Substitutions in a nanobody against a RelE/StbE family toxin

This site asks a binder to cover a mixed surface, where leucines and isoleucines on strands and an adjoining loop lie close to glutamates. Nonpolar side chains favor burial, whereas a carboxylate that loses its water needs polar partners in return. The target is a type II toxin-antitoxin mRNA interferase of the RelE/StbE family from Ignavibacteria, and the binder is a nanobody (VHH). All structures and binding outcomes here are predicted by computation, and none has been measured.

Target sequence: MNKLVLSPHFKKAYKKIVRKIPLLQEQIDSSIKLLEKDIYDVKLKTHKLSGELLGCYACSCGYDCRIIFTIEEEDNVQIILLITIGTHDEIY

Starting nanobody: EVQLQASGGGLVQAGGSLRLSCAASRSIADYLSPGWYRQAPGKQRELVASILILGTKNYPDSVKGRFAISRDNAENTVYLQMNSLKPEDTAVYYCNTRDFALRGFWGQGTQVTVSS

Backbone model:
């Protein structure tokens, strides 16, 4: 039922963070797989964002690592759009 | 850099309606979550409506059922229909959007005043 869509910006940000912190790649890939299976898995610590990012969600992808995404529905399919990834300071 | 211009504010009696418009200098289809915020004197700015890429709309409980956001991608415009207005809705209304790098863009505000 869930469909995972990676934005072009997410793909660029993914390459950037993995190049900077290669040890995060396994945790990031694990988080992406969990998002496809269950966005509310306890390991993800998924939460709604507030303020200027209201309508977005964030989840954990390792120490100081966040994936920002939206959840929408189209034709009874839940679309999870990955917007960006980065450290807490890079995103917030 | 997108430039946003809000318009359509004014003075209205309680129970009345207003429609706000936010014109964008570039396509709003390329932006993550166009939305409307408001700020009353002495208070923090608060969200009143937003719309996501595929059309999902978000509202706080204080306006749910009374306000409706919509967009017209061909006209690069976002609208806020405000019905059943209350004096508590008196504020400067701002439109905003955010790109995929999460950079925020704000327009000039438009004053809405609701008299009792």
């Amino acid at each position: 039922m869930n469909k995972l869509v990676l934005s072009p910006h997410f793909k660029k940000a993914y390459k950037k963070i993995v190049r900077k912190i290669p040890l995060l790649q396994e945790q990031i890939d694990s988080s992406i797989k969990l998002l496809e299976k269950d966005i509310y898995d306890v390991k993800l610590k998924t939460h709604k964002l507030s303020g200027e990012l209201l309508g977005c969600y964030a989840c954990s992808c390792g120490y100081d690592c966040r994936i920002i995404f939206t959840i929408e529905e189209e034709d009874n399919v839940q679309i999870i759009l990955l917007i960006t990834i980065g450290t807490h300071d890079e995103i917030y | 850099e997108v430039q946003l211009q809000a318009s359509g504010g004014g003075l209205v009696q309680a129970g009345g309606s207003l429609r706000l418009s936010c014109a964008a200098s570039r396509s709003i289809a390329d932006y993550l979550s166009p939305g409307w915020y408001r700020q009353a004197p002495g208070k923090q700015r608060e969200l009143v409506a937003s719309i996501l890429i595929l059309g999902t709309k978000n509202y706080p409980d204080s306006v749910k059922g009374r306000f409706a956001i919509s967009r017209d991608n061909a006209e690069n415009t976002v609208y806020l229909q405000m019905n059943s207005l209350k004096p508590e809705d008196t504020a400067v209304y701002y439109c905003n959007t955010r790109d995929f790098a999460l950079r925020g863009f704000w327009g000039q505000g438009t004053q809405v005043t609701v008299s009792s």

Numbering runs sequentially along each chain and follows no antibody scheme. Target residues are always labelled as such, and all others belong to the nanobody. Each mutant is made from and compared with the parent sequence, meaning the best design up to that point.

In the starting model, CDR2 runs alongside target E72 and forms backbone hydrogen bonds with it. In CDR3, R98 makes a salt bridge with target E52, while F100 and L102 cover neighboring patches. L32 of CDR1 and framework residues Y37, L47 and W106 complete the interface.

With I53Y in CDR2, the predicted interaction with the target is essentially unaffected. Tyrosine keeps the isoleucine's backbone hydrogen bond to target E72 and also reaches target L81. The added contact brings no evident benefit, and the parent sequence keeps I53.

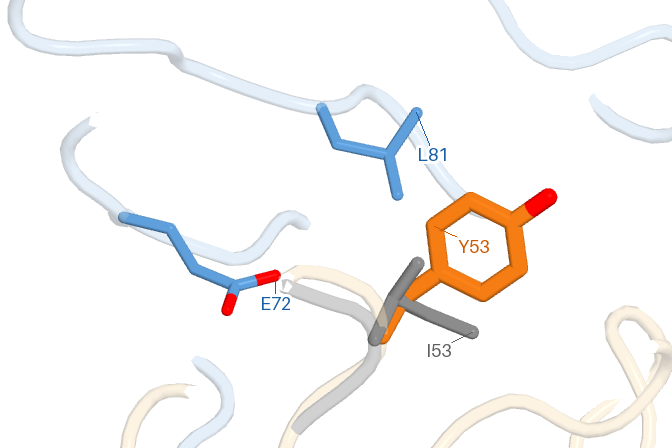
I53Y beside target E72 and L81, with the old side chain in gray, the new one in orange and target residues in blue. Throughout, dashed lines are the polar contacts of just the one model drawn; the discussion ignores those that don't recur across predictions.

For L54V, also in CDR2, the predicted outcome is a large loss of target engagement. Leucine lies against target E72 and I79 and hydrogen bonds to the former through its backbone, but the valine mutant cannot be placed reliably on the target. Valine is shorter and branches next to the backbone, so it may be unable to reach the same surface. L54 stays.

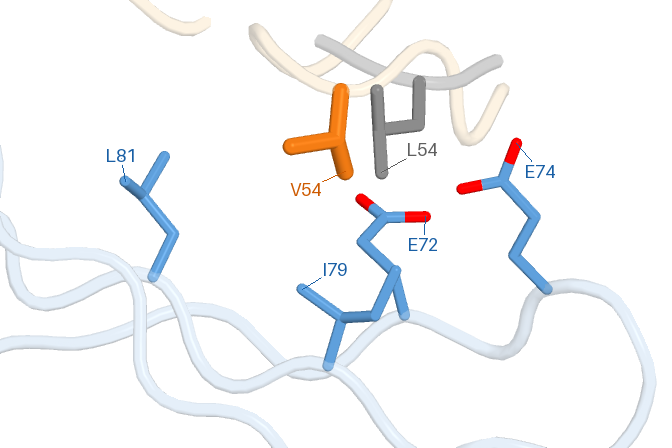
L54V with target E72, E74, I79 and L81.

The pair L54D/F100S seems to hurt predicted binding badly. It gives up both the leucine next to target I79 and the CDR3 ring that covers target S7, H9 and I83, and no dependable complex emerges. Lost nonpolar surface or a new negative charge near target E72 could be responsible, but the substitutions cannot be judged separately. Neither is kept.

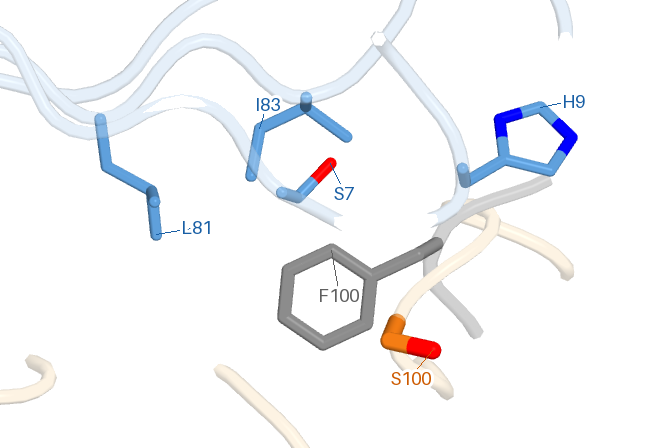
F100S with target S7, H9, L81 and I83.

When L54N is made, the modelled interaction suffers severely. Asparagine is close to leucine in size and carries no charge, yet the leucine's contacts with target E72 and I79 give way to an uncertain placement. Together with the valine mutant, this suggests that position 54 needs both reach and nonpolar surface. The parent sequence is unchanged.

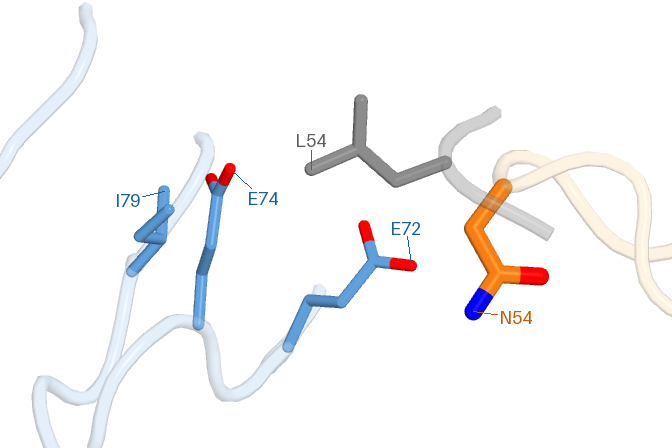
L54N with target E72, E74 and I79.

The expected outcome of S33D/I53D is a large loss. S33 in CDR1 has no consistent contact with the target, I53 bonds to target E72 through its backbone, and the mutant has no trustworthy binding mode. Adding carboxylates near a site that already carries glutamates may be repulsive, though either substitution could be the cause. Both are dropped.

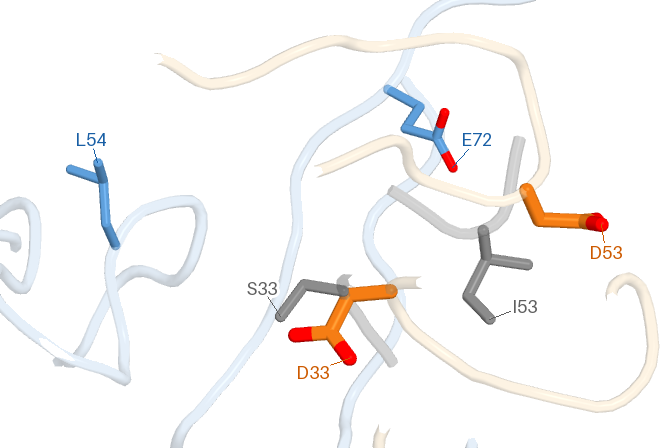
S33D/I53D with target L54 and E72.

L32F/L54F seems to help binding in the prediction. In CDR1, L32 touches only target I83, whereas F32 extends to target C56 and T70 as well. In CDR2, F54 retains the leucine's backbone hydrogen bond and its contacts with target E72 and I79. Broader rings plausibly cover the strands more fully, but the gain belongs to the pair, since neither is tested alone. Both enter the parent sequence.

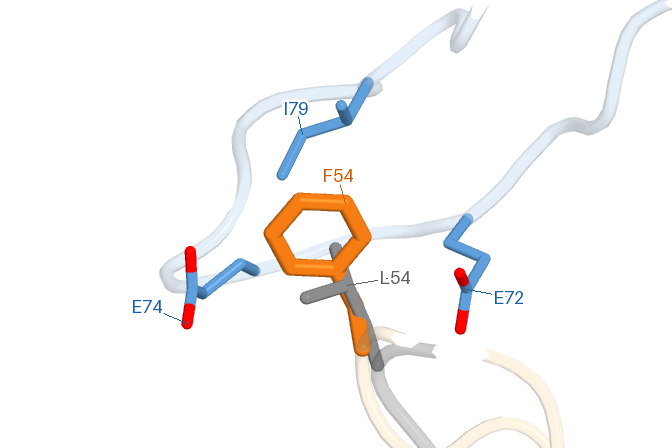
L54F with target E72, E74 and I79.

With F100I in CDR3, the predicted interaction suffers heavily. The phenylalanine sits against target S7, H9 and I83, while the isoleucine mutant finds no convincing position on the target. Both residues are hydrophobic, so the patch probably needs the length or flat face of a ring, which can lie against a histidine. F100 is retained.

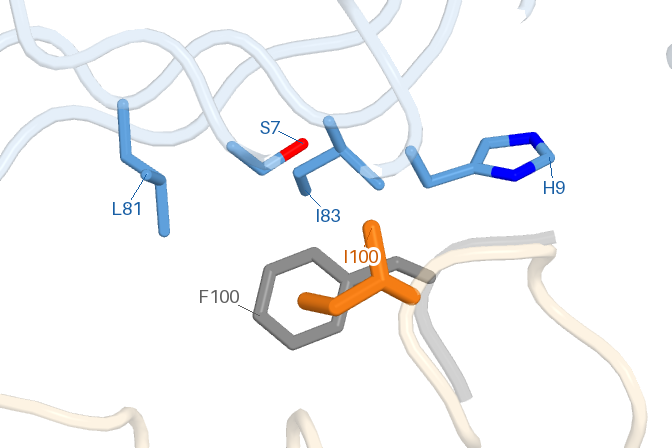
F100I with target S7, H9, L81 and I83.

For I53S, the computed outcome is an improvement. In the current parent sequence I53 touches target L81, and serine gives up that contact while preserving the backbone hydrogen bond to target E72. The contacts do not explain the gain, although they agree with I53Y in suggesting that reaching target L81 from here matters little. S53 is carried forward.

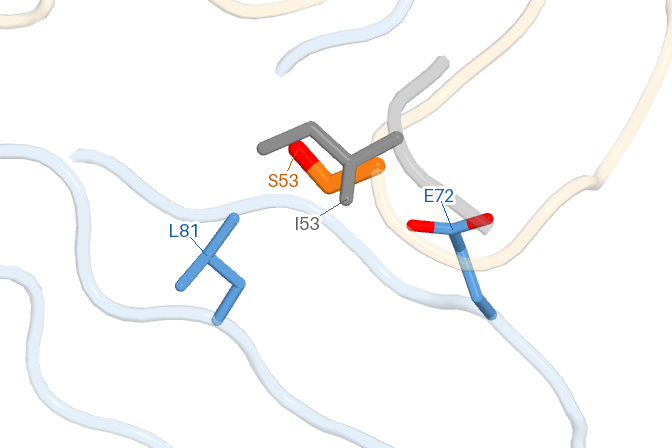
I53S with target E72 and L81.

L102Q in CDR3 appears to hurt predicted binding. Leucine nestles against target L53, I68 and T84, whereas glutamine only grazes target L53, I83 and T84 and no longer meets target I68. A polar amide is probably a poor match for this largely nonpolar patch, and L102 stays.

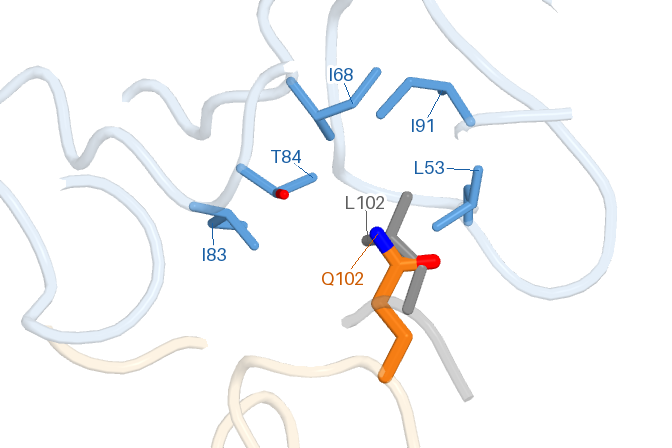
L102Q with target L53, I68, I83, T84 and I91.

F54Y leaves the modelled interaction about as it is. In this parent sequence F54 contacts target V5, E72 and I79. Tyrosine exchanges target V5 for target E74 and keeps the rest, including the backbone hydrogen bond. A hydroxyl seems tolerable when the large ring remains, but it offers no clear advantage, so F54 is kept.

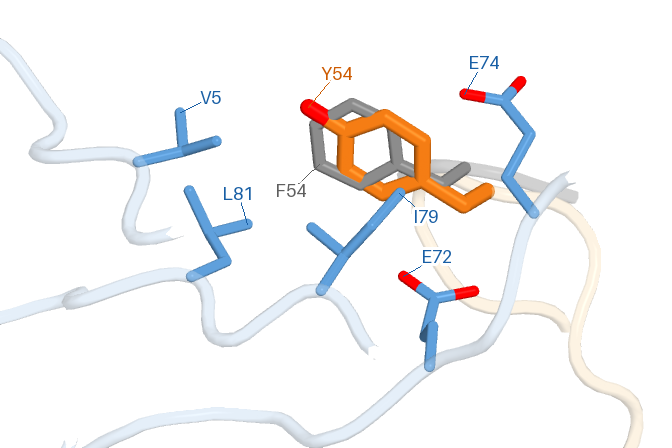
F54Y with target V5, E72, E74, I79 and L81.

The predicted outcome of F54L/F100Y is a loss. Leucine at 54 touches target E74 in place of target V5, while Y100 meets target S7, H9 and I83 just as F100 does. Framework Y37 gains contact with target E52, including a hydrogen bond to its backbone, without rescuing the mutant. The cost may come from the missing ring at 54, the added hydroxyl at 100, or both. The two phenylalanines remain.

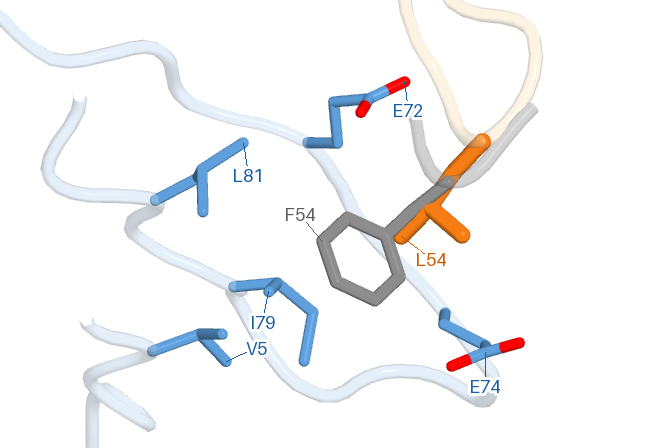
F54L with target V5, E72, E74, I79 and L81.

L52P in CDR2 looks very harmful to modelled binding. Leucine rests on target T70 and E72, and with proline the complex is no longer predicted with any assurance. Proline lacks a backbone NH and restricts the chain, so it may distort the adjoining stretch that hydrogen bonds to target E72. It is not adopted.

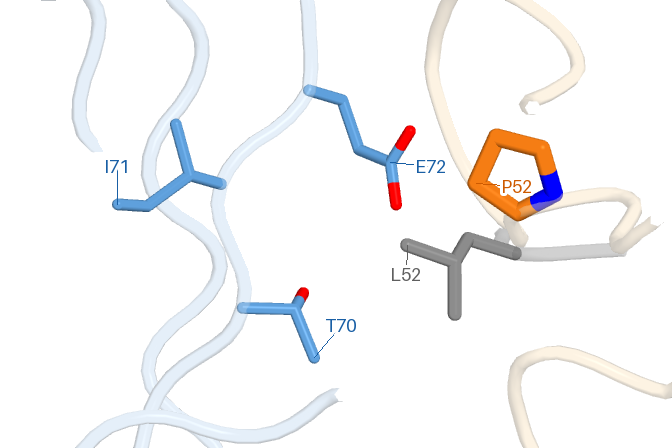
L52P with target T70, I71 and E72.

With T56R in CDR2, the computed interaction is largely unaffected. Arginine loses the threonine's side-chain hydrogen bond to target E72, keeps the backbone one, and adds a bond to the backbone of target I71. This looks like an even trade, and no salt bridge appears despite the nearby glutamate. T56 stays.

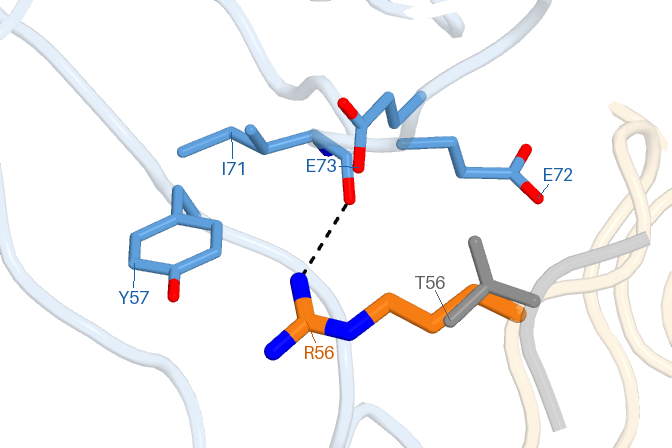
T56R with target Y57, I71, E72 and E73.

For S53N, the expected outcome is no real change. Asparagine maintains the backbone hydrogen bond to target E72 and restores contact with target L81, again without benefit. Either small, neutral polar residue appears to suit the position, and the parent sequence keeps serine.

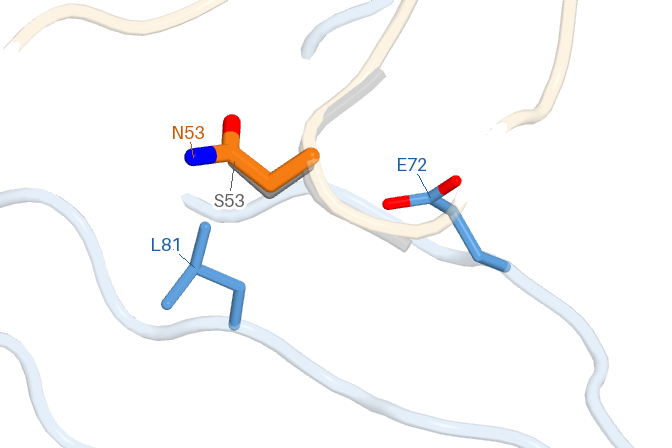
S53N with target E72 and L81.

S33L in CDR1 seems to strengthen predicted binding. Serine makes no lasting contact, whereas leucine reaches target L53, a loop residue that R98 and L102 also touch. The likely benefit is fuller burial of that nonpolar side chain. L33 joins the parent sequence.

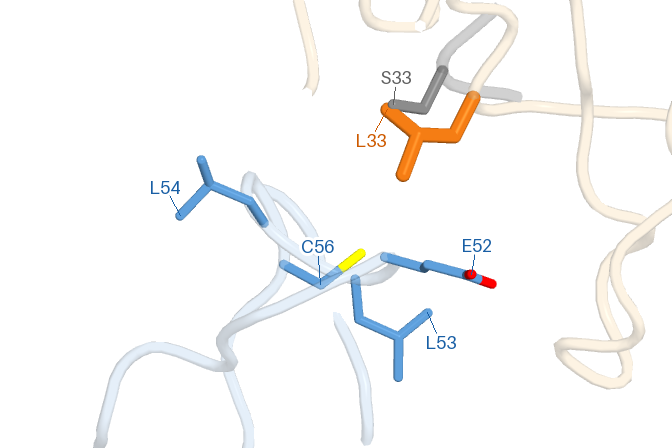
S33L with target E52, L53, L54 and C56.

With L52R, the predicted interaction suffers. Arginine stays against target E72 and hydrogen bonds to the backbone of target I71, but it loses the leucine's contact with target T70. The new bond apparently does not make up for the lost nonpolar packing, and L52 is retained.

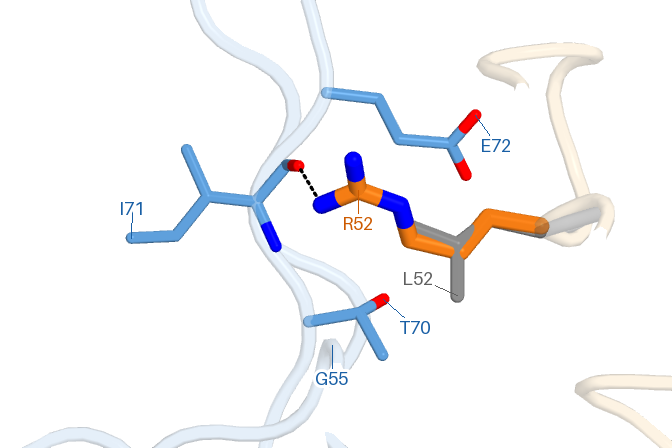
L52R with target G55, T70, I71 and E72.

The modelled outcome of G55A in CDR2 is little or no change. Alanine preserves the glycine's backbone hydrogen bond to target E72, while neighboring F54 loses a contact with target L81 seen in this parent sequence. There seems to be room for a methyl group but no gain from it, so G55 stays.

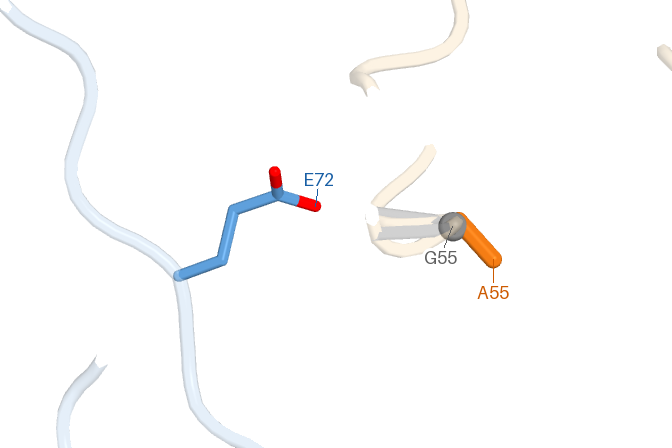
G55A with target E72.

The best design overall is L32F/S33L/I53S/L54F. It is predicted to bind far better than the starting nanobody, and its interface is modelled with confidence.

Final nanobody: EVQLQASGGGLVQAGGSLRLSCAASRSIADYFLPGWYRQAPGKQRELVASILSFGTKNYPDSVKGRFAISRDNAENTVYLQMNSLKPEDTAVYYCNTRDFALRGFWGQGTQVTVSS

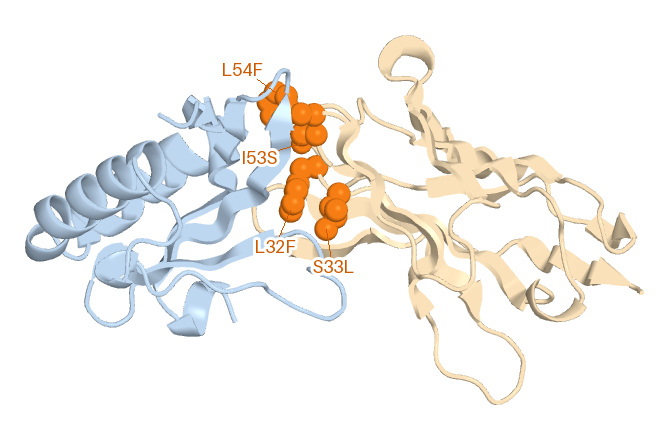
The whole final complex, with the target in pale blue, the nanobody in pale orange and side chains that differ from the start as orange spheres.

The predictions favor a binder that combines CDR2 backbone hydrogen bonds to target E72, from positions 53 to 56, with well-fitted nonpolar side chains around them. Position 54 prefers a large hydrophobic residue, with phenylalanine or tyrosine doing about equally well near target I79. Position 100 favors phenylalanine over target S7, H9 and I83, and F32, adopted together with F54, covers target C56, T70 and I83. Leucine suits position 52 against target T70, position 33 against target L53, and position 102 against target L53, I68 and T84. Position 53 does best with serine or asparagine, while 55 accepts alanine and 56 accepts arginine. R98 and W106 meet target E52 in both the starting and final models, but neither is varied, so their importance is untested.

The same predictions argue against valine or asparagine at 54, isoleucine at 100, glutamine at 102, and proline or arginine at 52. Aspartates near this site also look risky, although they appear only in double mutants. An extra hydrogen bond or contact is not in itself a reason to expect tighter binding, especially when it comes at the expense of nonpolar packing.